# Mutating a minibinder against phosphoribosylglycinamide formyltransferase

A site made largely of loops poses a mixed chemical problem. Here hydrophobic side chains lie among charged residues and exposed backbone groups, so a binder must cover the greasy patches while compensating any polar group it takes away from water. The target is phosphoribosylglycinamide formyltransferase from Streptococcaceae, an enzyme of purine biosynthesis, and the binder is a helical protein of 70 residues.

Target sequence: MKKIAVFASGNGSDFQVIAEQFPVEFVFSDHRDAYVLERSKNLGIKSYAFELKEFDDKAAYEEAIVKLLEEHKIDLVCLAGYMKIVGPTLLAAYEGRMINIHPAYLPEFPGAHGIEDAWKAGVDQSGVTIHWVDSGVDTGQVIKQVRVPRLPDDTIESFETRIHEAEYQLYPQVLESLGVGRK

Starting binder: QKSEKEKRREEFLKLAFRFALLLLKGNDEEAKKVVKEMKKKGFEEEFKKEYKNLGQYSASELEDLAKMYR

The two are predicted to dock like this:
Amino acid sequence: MKKIAVFASGNGSDFQVIAEQFPVEFVFSDHRDAYVLERSKNLGIKSYAFELKEFDDKAAYEEAIVKLLEEHKIDLVCLAGYMKIVGPTLLAAYEGRMINIHPAYLPEFPGAHGIEDAWKAGVDQSGVTIHWVDSGVDTGQVIKQVRVPRLPDDTIESFETRIHEAEYQLYPQVLESLGVGRK
Amino acid sequence: QKSEKEKRREEFLKLAFRFALLLLKGNDEEAKKVVKEMKKKGFEEEFKKEYKNLGQYSASELEDLAKMYR
Repeated sequence: MKKIAVFASGNGSDFQVIAEQFPVEFVFSDHRDAYVLERSKNLGIKSYAFELKEFDDKAAYEEAIVKLLEEHKIDLVCLAGYMKIVGPTLLAAYEGRMINIHPAYLPEFPGAHGIEDAWKAGVDQSGVTIHWVDSGVDTGQVIKQVRVPRLPDDTIESFETRIHEAEYQLYPQVLESLGVGRK
Repeated sequence: QKSEKEKRREEFLKLAFRFALLLLKGNDEEAKKVVKEMKKKGFEEEFKKEYKNLGQYSASELEDLAKMYR
């Protein structure tokens, strides 16, 4: 069974859904005040947080993250709302073992604001994509993606909710397909 | 004097080392601007191939390399 860690910068709703269905070794956040850390406490899951400013540079920061991952023998890093660029140090250590979820149908709307960008563009549909991470600033190979419709009576809030619900279905499917055993 | 291939390689390296330095210093916002410039100039494949190798350099090495290719 693959051991996973989940990385999140904020609310951690994808972490919540994953952790309810799969054994998660720990959650990592780049912010000590992120709500995801409260979720992990409530679920009885180990959590760790390192602020980048506490380190001499990003390489030192990522070396500490890699050490943590190796100590826990993590097989797969699952990015879920992790907002920092993955640098060369972390990527080199986990090449081929790191995935990300993006709230658009890639390669459409690839930026940090994929939902807002799709909304402003007035598209009839967007999507959710899970992909390998092979650089910190570009998408890797797509693992799985689904379309998410924009309905005539949508607000940005109802559209966003529908996209998040698709995330909650897609991430568990991908983890199962990658050999992460369910609880 | 320099071939077009050499000029293109140097142009790529200038951007790559600037990106690496910005990233190392934690300046993700400015690093993303360099990535946009790389994409505009058609360097996506070169950047993907070299990304891991950028981690071999210290901040002082990157400062020197970025100045060399200004």

All structures and outcomes here are computed by a structure prediction model rather than measured, and real binding may differ. Each mutant is made from the working design, the best so far, and compared with it.

## L24A/D28Y/F47W

On binder helix 1, Leu24 rests against target Asp57 and Ala59 and shares a backbone hydrogen bond with Lys58. On helix 2, Asp28 forms a salt bridge with target Lys58, and both touches Ile85 and hydrogen-bonds to its backbone. On helix 3, Phe47 meets target Val137. What follows from shrinking the first and enlarging the others?

Prediction: The mutant ranks far lower, with no reliable placement on the target. The combination does not reveal which mutation is responsible, and the starting binder remains the working design.

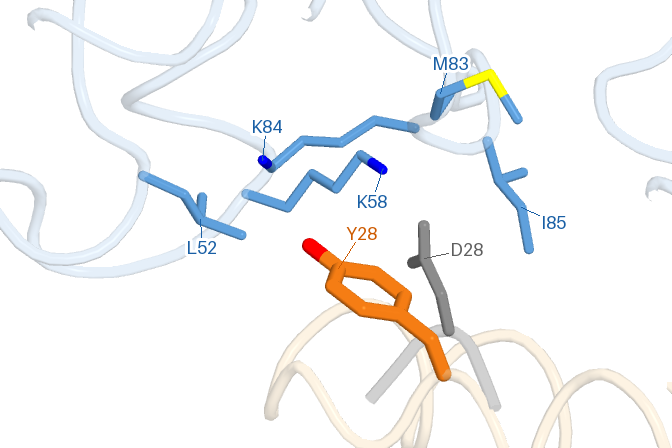
D28Y is overlaid on the earlier pose, with the old side chain gray, the new one orange, and target residues including Lys58 and Ile85 blue. In every panel, a dashed line is a polar contact in that particular model; the text follows the consensus of the predictions, so the two can differ.

## F47W

Binder Phe47 lies against target Val137. How does the larger ring of tryptophan fare as the only mutation?

Prediction: Predicted binding is reduced. Trp47 only grazes target Ser135 and Gly136. Binder Phe19 also loses target Val137, binder Lys39 its salt bridge to Asp138, and binder Tyr51 its hydrogen bond to the Gly136 backbone. The extra bulk probably disturbs the fit along this target loop.

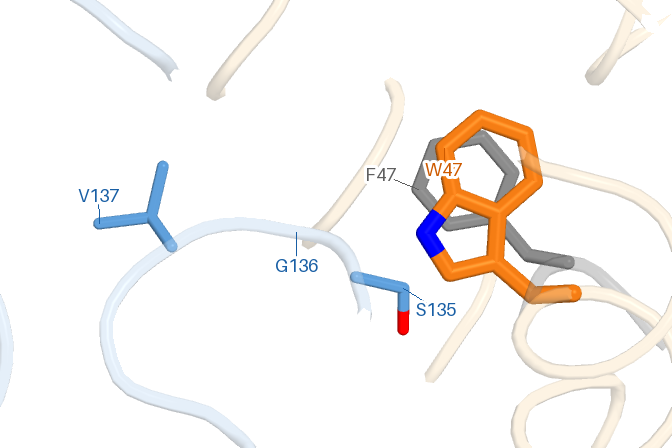
F47W is shown with target Ser135, Gly136 and Val137.

## L23A/K48R/Y51H

Binder Leu23, on helix 1, contacts target Lys58 and Ile85. On helix 3, Lys48 pairs with target Asp134, while Tyr51 hydrogen-bonds to the backbone of target Val86 and Gly136 and nestles among Gly87, Pro88, Leu91 and Ser135. What do alanine, arginine and histidine do in their places?

Prediction: Predicted binding is greatly reduced, and no dependable complex emerges. Smaller side chains at 23 and 51 may give up packing, but the individual effects cannot be separated.

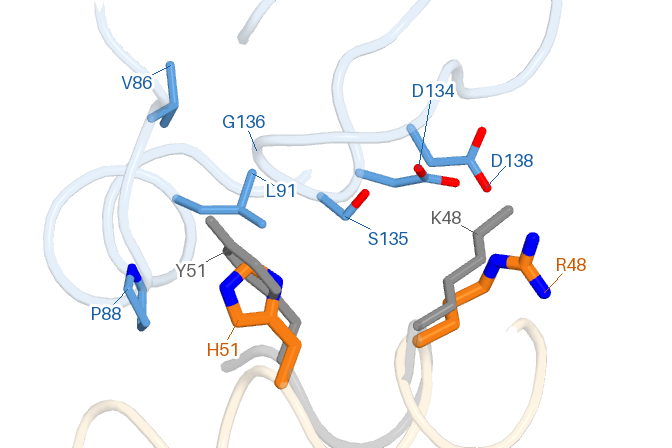
Y51H and K48R are overlaid on the earlier pose near target Val86, Pro88, Leu91 and Asp134.

## L23E

Binder Leu23 touches both the positively charged Lys58 and the hydrophobic Ile85 of the target. How does a negatively charged glutamate compare?

Prediction: It ranks far lower, and the binder's position becomes uncertain. Leucine probably uses the hydrocarbon stem of the lysine, so a carboxylate here would shed water only to meet a largely nonpolar surface.

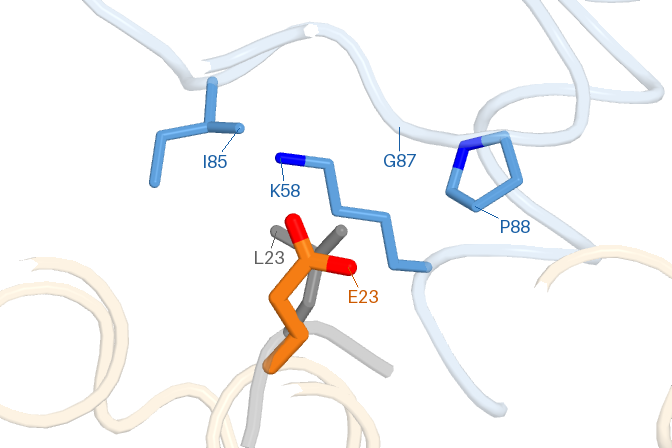
L23E is overlaid on the earlier pose beside target Lys58, Ile85, Gly87 and Pro88.

## K32R

Lys32, on binder helix 2, leans on target Ile85. What happens when arginine supplies the same charge in a different shape?

Prediction: Predicted binding is improved, and this mutant becomes the working design. Arg32 keeps the Ile85 contact and adds a hydrogen bond to the backbone of target Met83. Its longer side chain, ending in several hydrogen-bond donors, probably reaches a carbonyl that lysine does not.

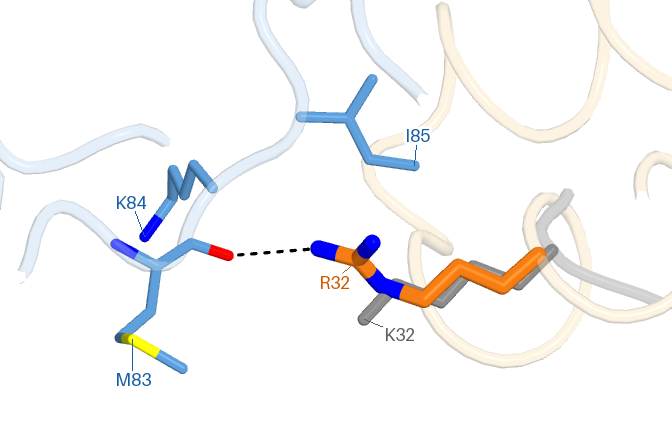
K32R is shown with target Met83, Lys84 and Ile85.

## R32Q/F47V/K48D

Binder Arg32 engages target Met83 and Ile85. In this working design, Phe47 only brushes target Val137, and Lys48 lightly meets target Asp134 and Thr139. What comes of glutamine, valine and aspartate at these positions?

Prediction: The mutant ranks far lower. Gln32 keeps Ile85 but loses the Met83 bond, and Val47 has no lasting target contact. Asp48 hydrogen-bonds to Thr139 but sits near the similarly charged Asp134. Repulsion and lost contacts plausibly outweigh the gains, which include a hydrogen bond from binder Lys39 to the target Val137 backbone.

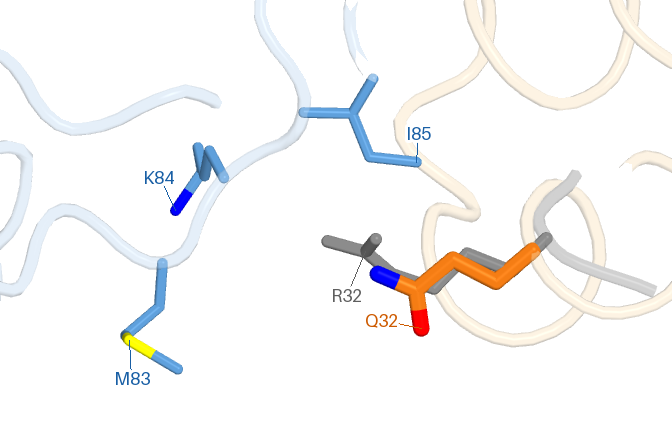
R32Q is shown with target Met83, Lys84 and Ile85.

## F47L/K48R/K52I

Along binder helix 3, Phe47 skims target Val137, Lys48 skims Asp134 and Thr139, and Lys52 touches target Ala92 and forms a salt bridge with Glu95. How do leucine, arginine and isoleucine compare?

Prediction: This mutant ranks higher, and its mutations join K32R in the working design. Arg48 forms a salt bridge with target Asp134 and lies against Ser135, which Leu47 just reaches. Ile52 keeps Ala92 and gives up Glu95. Firmer charge pairing and a compact hydrophobic contact may both help, though no mutation can be credited alone. Binder Arg32 now pairs with target Asp138 instead of bonding to Met83.

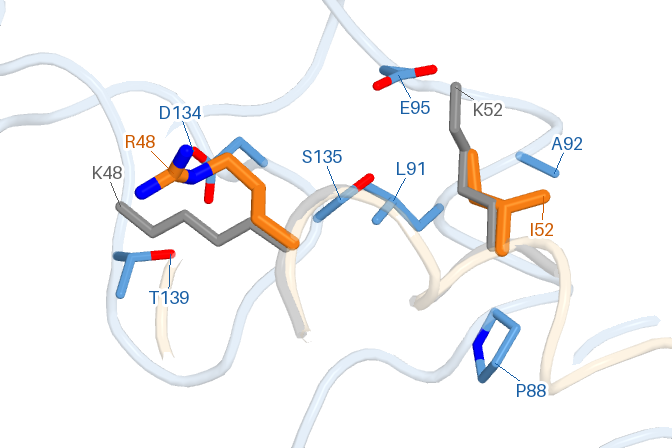
K52I and K48R are shown with target Ala92, Glu95, Asp134 and Ser135.

## F19Y

Phe19, on binder helix 1, rests on target Val137. What does adding a hydroxyl to its ring do?

Prediction: Predicted binding is sharply reduced, with no trustworthy bound arrangement. The hydroxyl may lack a partner in hydrophobic surroundings, or it may upset the packing of the binder's own helices.

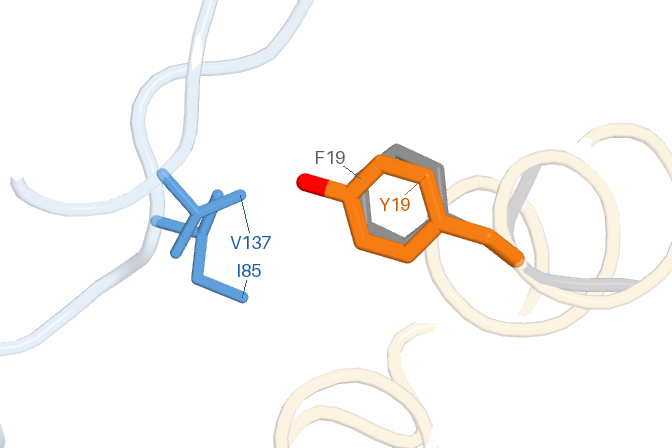
F19Y is overlaid on the earlier pose near target Ile85 and Val137.

## L23V/K36E/K40E

Binder Leu23 contacts target Lys58 and Ile85, whereas Lys36 and Lys40 on helix 2 have no consistent target partner. What results from shortening the leucine and reversing both charges?

Prediction: Predicted binding is essentially unchanged, so the working design stays. Val23 keeps Ile85 but loses Lys58, and neither glutamate engages the target. Binder Arg48 gains packing with target Asp134, and Ile52 with Leu91 and Glu95. These gains may offset Phe19 leaving target Val137 and Arg32 losing its bridge to Asp138.

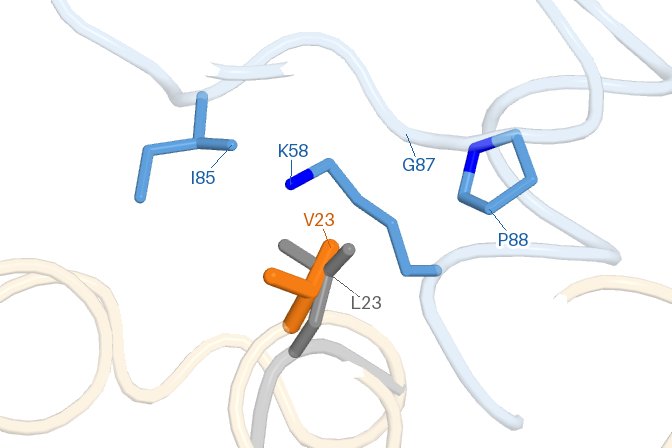
L23V is shown with target Lys58, Ile85, Gly87 and Pro88.

## D28N

Binder Asp28 pairs with target Lys58 and hydrogen-bonds to the Ile85 backbone. How does asparagine, similar in shape but neutral, perform?

Prediction: The mutant ranks far lower and cannot be placed with confidence. Since size hardly changes, the carboxylate is the likely requirement: an amide can form hydrogen bonds but no salt bridge.

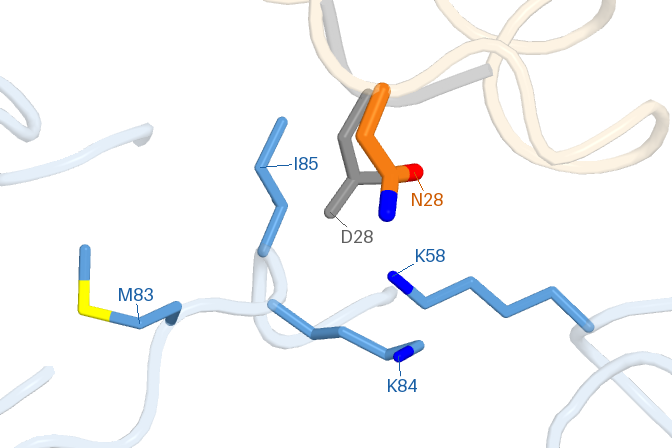
D28N is overlaid on the earlier pose beside target Lys58, Met83, Lys84 and Ile85.

## L23H/G26A/L47M

Binder Leu23 meets target Lys58 and Ile85. Gly26, in a binder loop, grazes the target's Leu52, and binder Leu47 grazes target Ser135. What is the effect of histidine, alanine and methionine together?

Prediction: A large reduction in predicted binding follows, leaving the complex poorly defined. Polar histidine may suit the Ile85 patch badly, or alanine may strain the loop, but no mutation is isolated here.

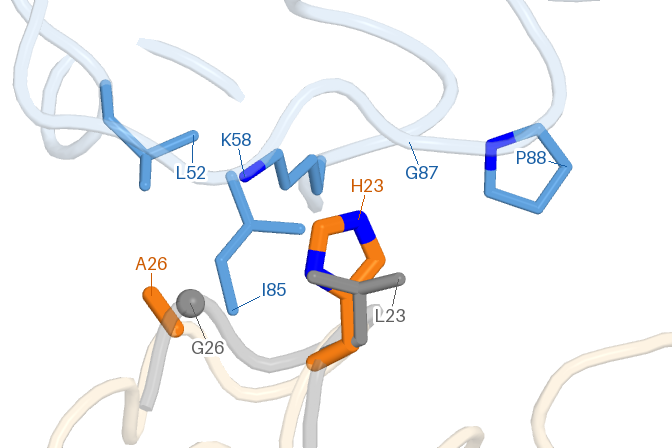
L23H and G26A are overlaid on the earlier pose near target Leu52, Lys58 and Ile85.

## L23V

Binder Leu23 spans target Lys58 and Ile85. What does valine do without the accompanying charge reversals?

Prediction: It ranks about level, and Leu23 is retained. Val23 again holds Ile85 alone, while binder Arg48 and Ile52 gain packing with target Asp134 and Leu91, respectively. Set beside L23E, this suggests that nonpolar cover for Ile85 matters more than reaching Lys58.

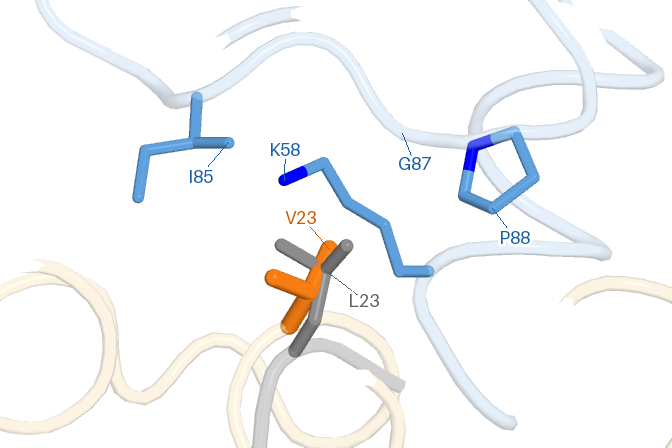
L23V appears beside target Lys58, Ile85, Gly87 and Pro88.

## D28V/R32N/R48T

Binder Asp28, Arg32 and Arg48 form salt bridges with target Lys58, Asp138 and Asp134, respectively. How do uncharged replacements fare?

Prediction: They rank far lower, with no credible docking. Loss of charge pairing is a likely cause, although D28N suggests that the mutation at 28 could suffice, so little can be concluded about the arginines.

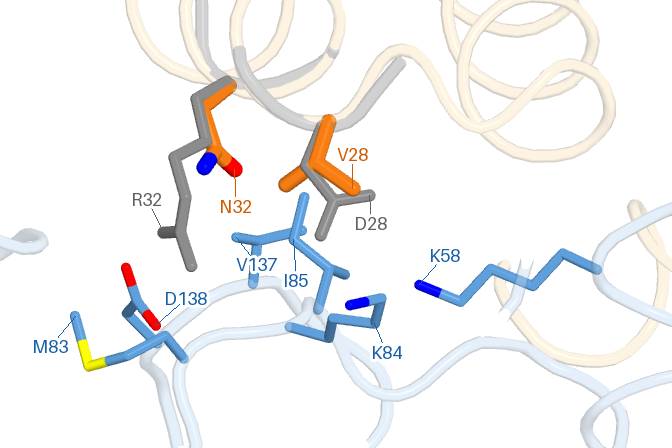
R32N and D28V are overlaid on the earlier pose near target Lys58, Ile85 and Asp138.

## Y51K

Binder Tyr51 hydrogen-bonds to the target Val86 backbone and sits among Gly87, Pro88, Leu91, Ser135 and Gly136. What happens with a flexible, charged lysine there?

Prediction: Predicted binding is strongly reduced. Lys51 bonds to the backbones of Val86 and Ser135, and binder Arg48 gains a backbone hydrogen bond to Ser135. Yet the lysine's packing extends only to Ser135. The added hydrogen bonds apparently cannot replace the ring's broad contact.

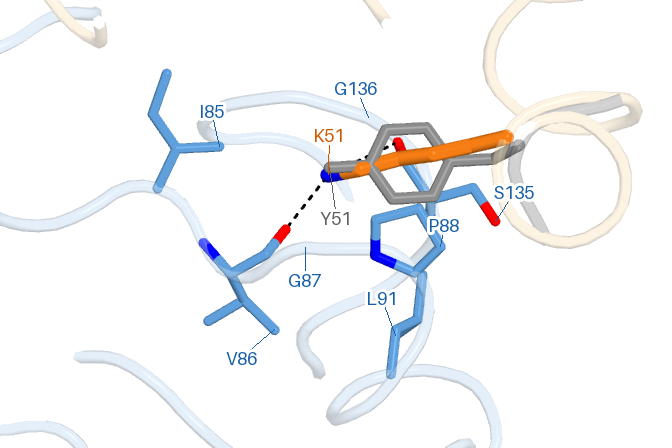
Y51K is shown with target Val86, Pro88, Leu91 and Ser135.

## R32Y

Binder Arg32 lies on target Ile85 and pairs with Asp138. How does a neutral aromatic residue compare?

Prediction: The ranking is about the same, and Arg32 stays. Tyr32 loses the salt bridge but keeps Ile85 and reaches target Gly111. Binder Glu44, Arg48 and Ile52 gain packing with target Thr139, Asp134 and Leu91, respectively. Wider contact seems to balance the missing charge pair.

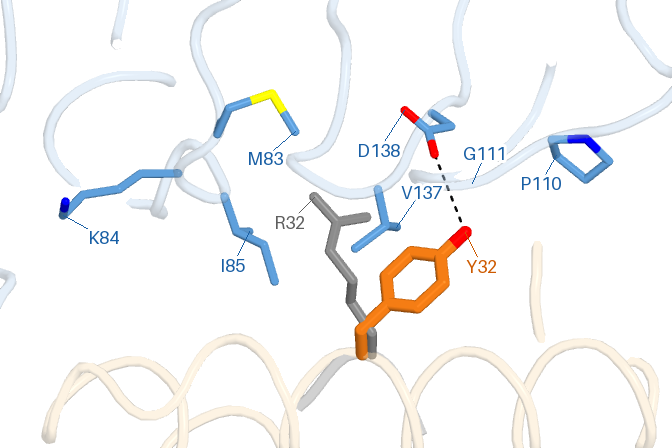
R32Y is shown with target Ile85, Gly111 and Asp138.

## L24K

Binder Leu24 touches target Asp57 and Ala59, and its backbone bonds to that of Lys58. What comes of placing lysine near the aspartate?

Prediction: The mutant ranks lower. Lys24 keeps the backbone bond and touches Asp57, but forms no salt bridge and loses Ala59. Binder Tyr51 also slips off target Gly136. A hydrophobic contact appears to be surrendered with no charge pair in return.

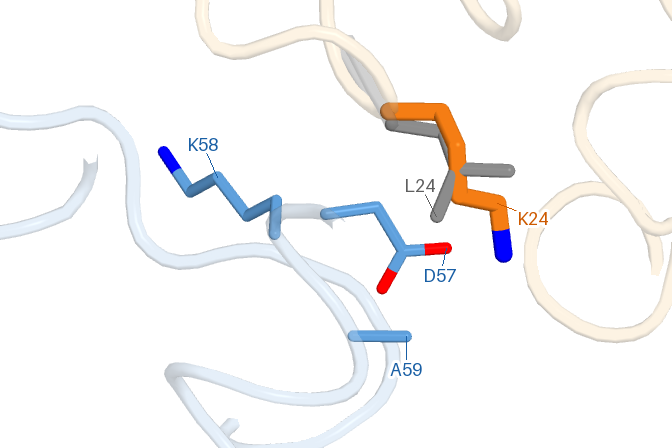
L24K is shown with target Asp57, Lys58 and Ala59.

## Y51W

Binder Tyr51 lies between the target segments carrying Pro88 and Ser135, bonded to the Val86 backbone. What does a larger aromatic ring do?

Prediction: Predicted binding is roughly unchanged, and Tyr51 is kept. Trp51 preserves the hydrogen bond and most of the packing, trading target Gly87 for Ile85 and Val137. Binder Arg48 and Ile52 also gain packing, but Phe19, Leu23 and Arg32 lose target Val137, Lys58 and Asp138, respectively. Gains and losses probably cancel.

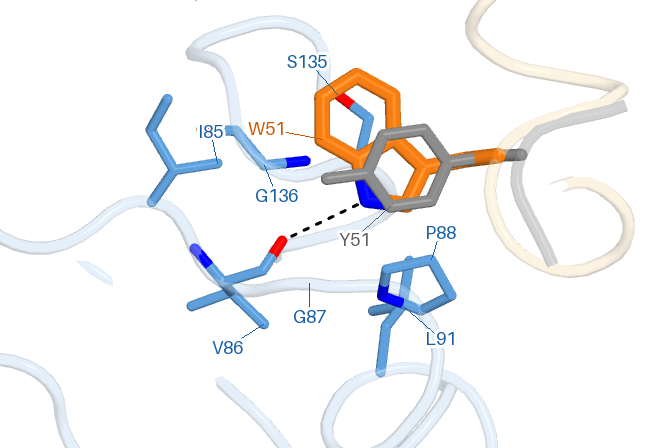
Y51W is shown with target Ile85, Val86, Pro88, Leu91 and Ser135.

## D28Y

Binder Asp28 links the charge of target Lys58 with the backbone of Ile85. How does tyrosine fare here on its own?

Prediction: It ranks far lower, and no bound position is reliable. This mutation could by itself account for the L24A/D28Y/F47W result. Bulk may contribute, but the similar outcome with asparagine points to the missing carboxylate.

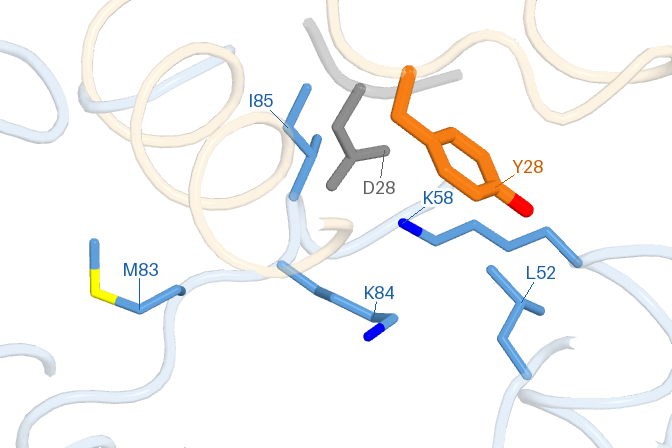
D28Y is overlaid on the earlier pose beside target Leu52, Lys58 and Ile85.

## The design with K32R/F47L/K48R/K52I

The best design overall combines K32R with F47L/K48R/K52I. It ranks far higher than the starting binder, and its interface is predicted with confidence.

Final binder: QKSEKEKRREEFLKLAFRFALLLLKGNDEEARKVVKEMKKKGFEEELRKEYINLGQYSASELEDLAKMYR

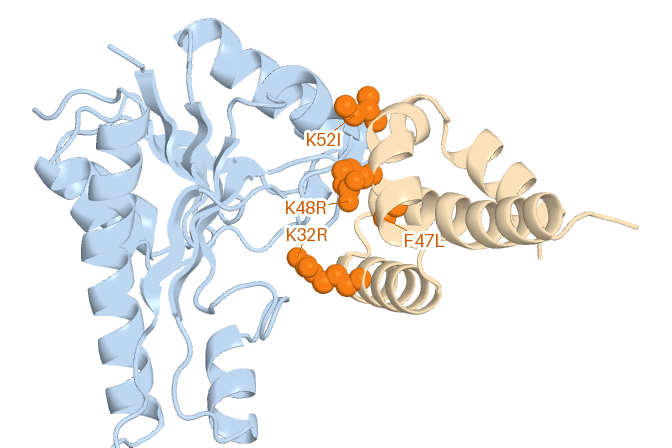
The whole complex is shown with the target pale blue, the binder pale orange, and the K32R/F47L/K48R/K52I side chains as orange spheres.

Against this target, the predictions favor aspartate at binder position 28, facing target Lys58 and the Ile85 backbone, and a large aromatic residue at 51 that covers Pro88 and Leu91 while bonding to the Val86 backbone. Tyrosine and tryptophan both serve. Around these they favor nonpolar side chains: phenylalanine at 19 by target Val137, leucine or valine at 23 on Ile85, and leucine at 24 by Ala59. Binder Val35 also touches Val137 but is untested.

Near the target's acidic loop, the predictions favor arginine at 32, with tyrosine about equal. They also favor Leu47, Arg48 and Ile52 as a set, in which Arg48 pairs with target Asp134. Binder positions 36 and 40 appear tolerant of charge reversal.

The predictions disfavor removing the carboxylate at 28, replacing the ring at 51 with lysine, putting tryptophan at 47, and introducing polar or charged groups at 19, 23 or 24, even where an opposite charge on the target lies nearby.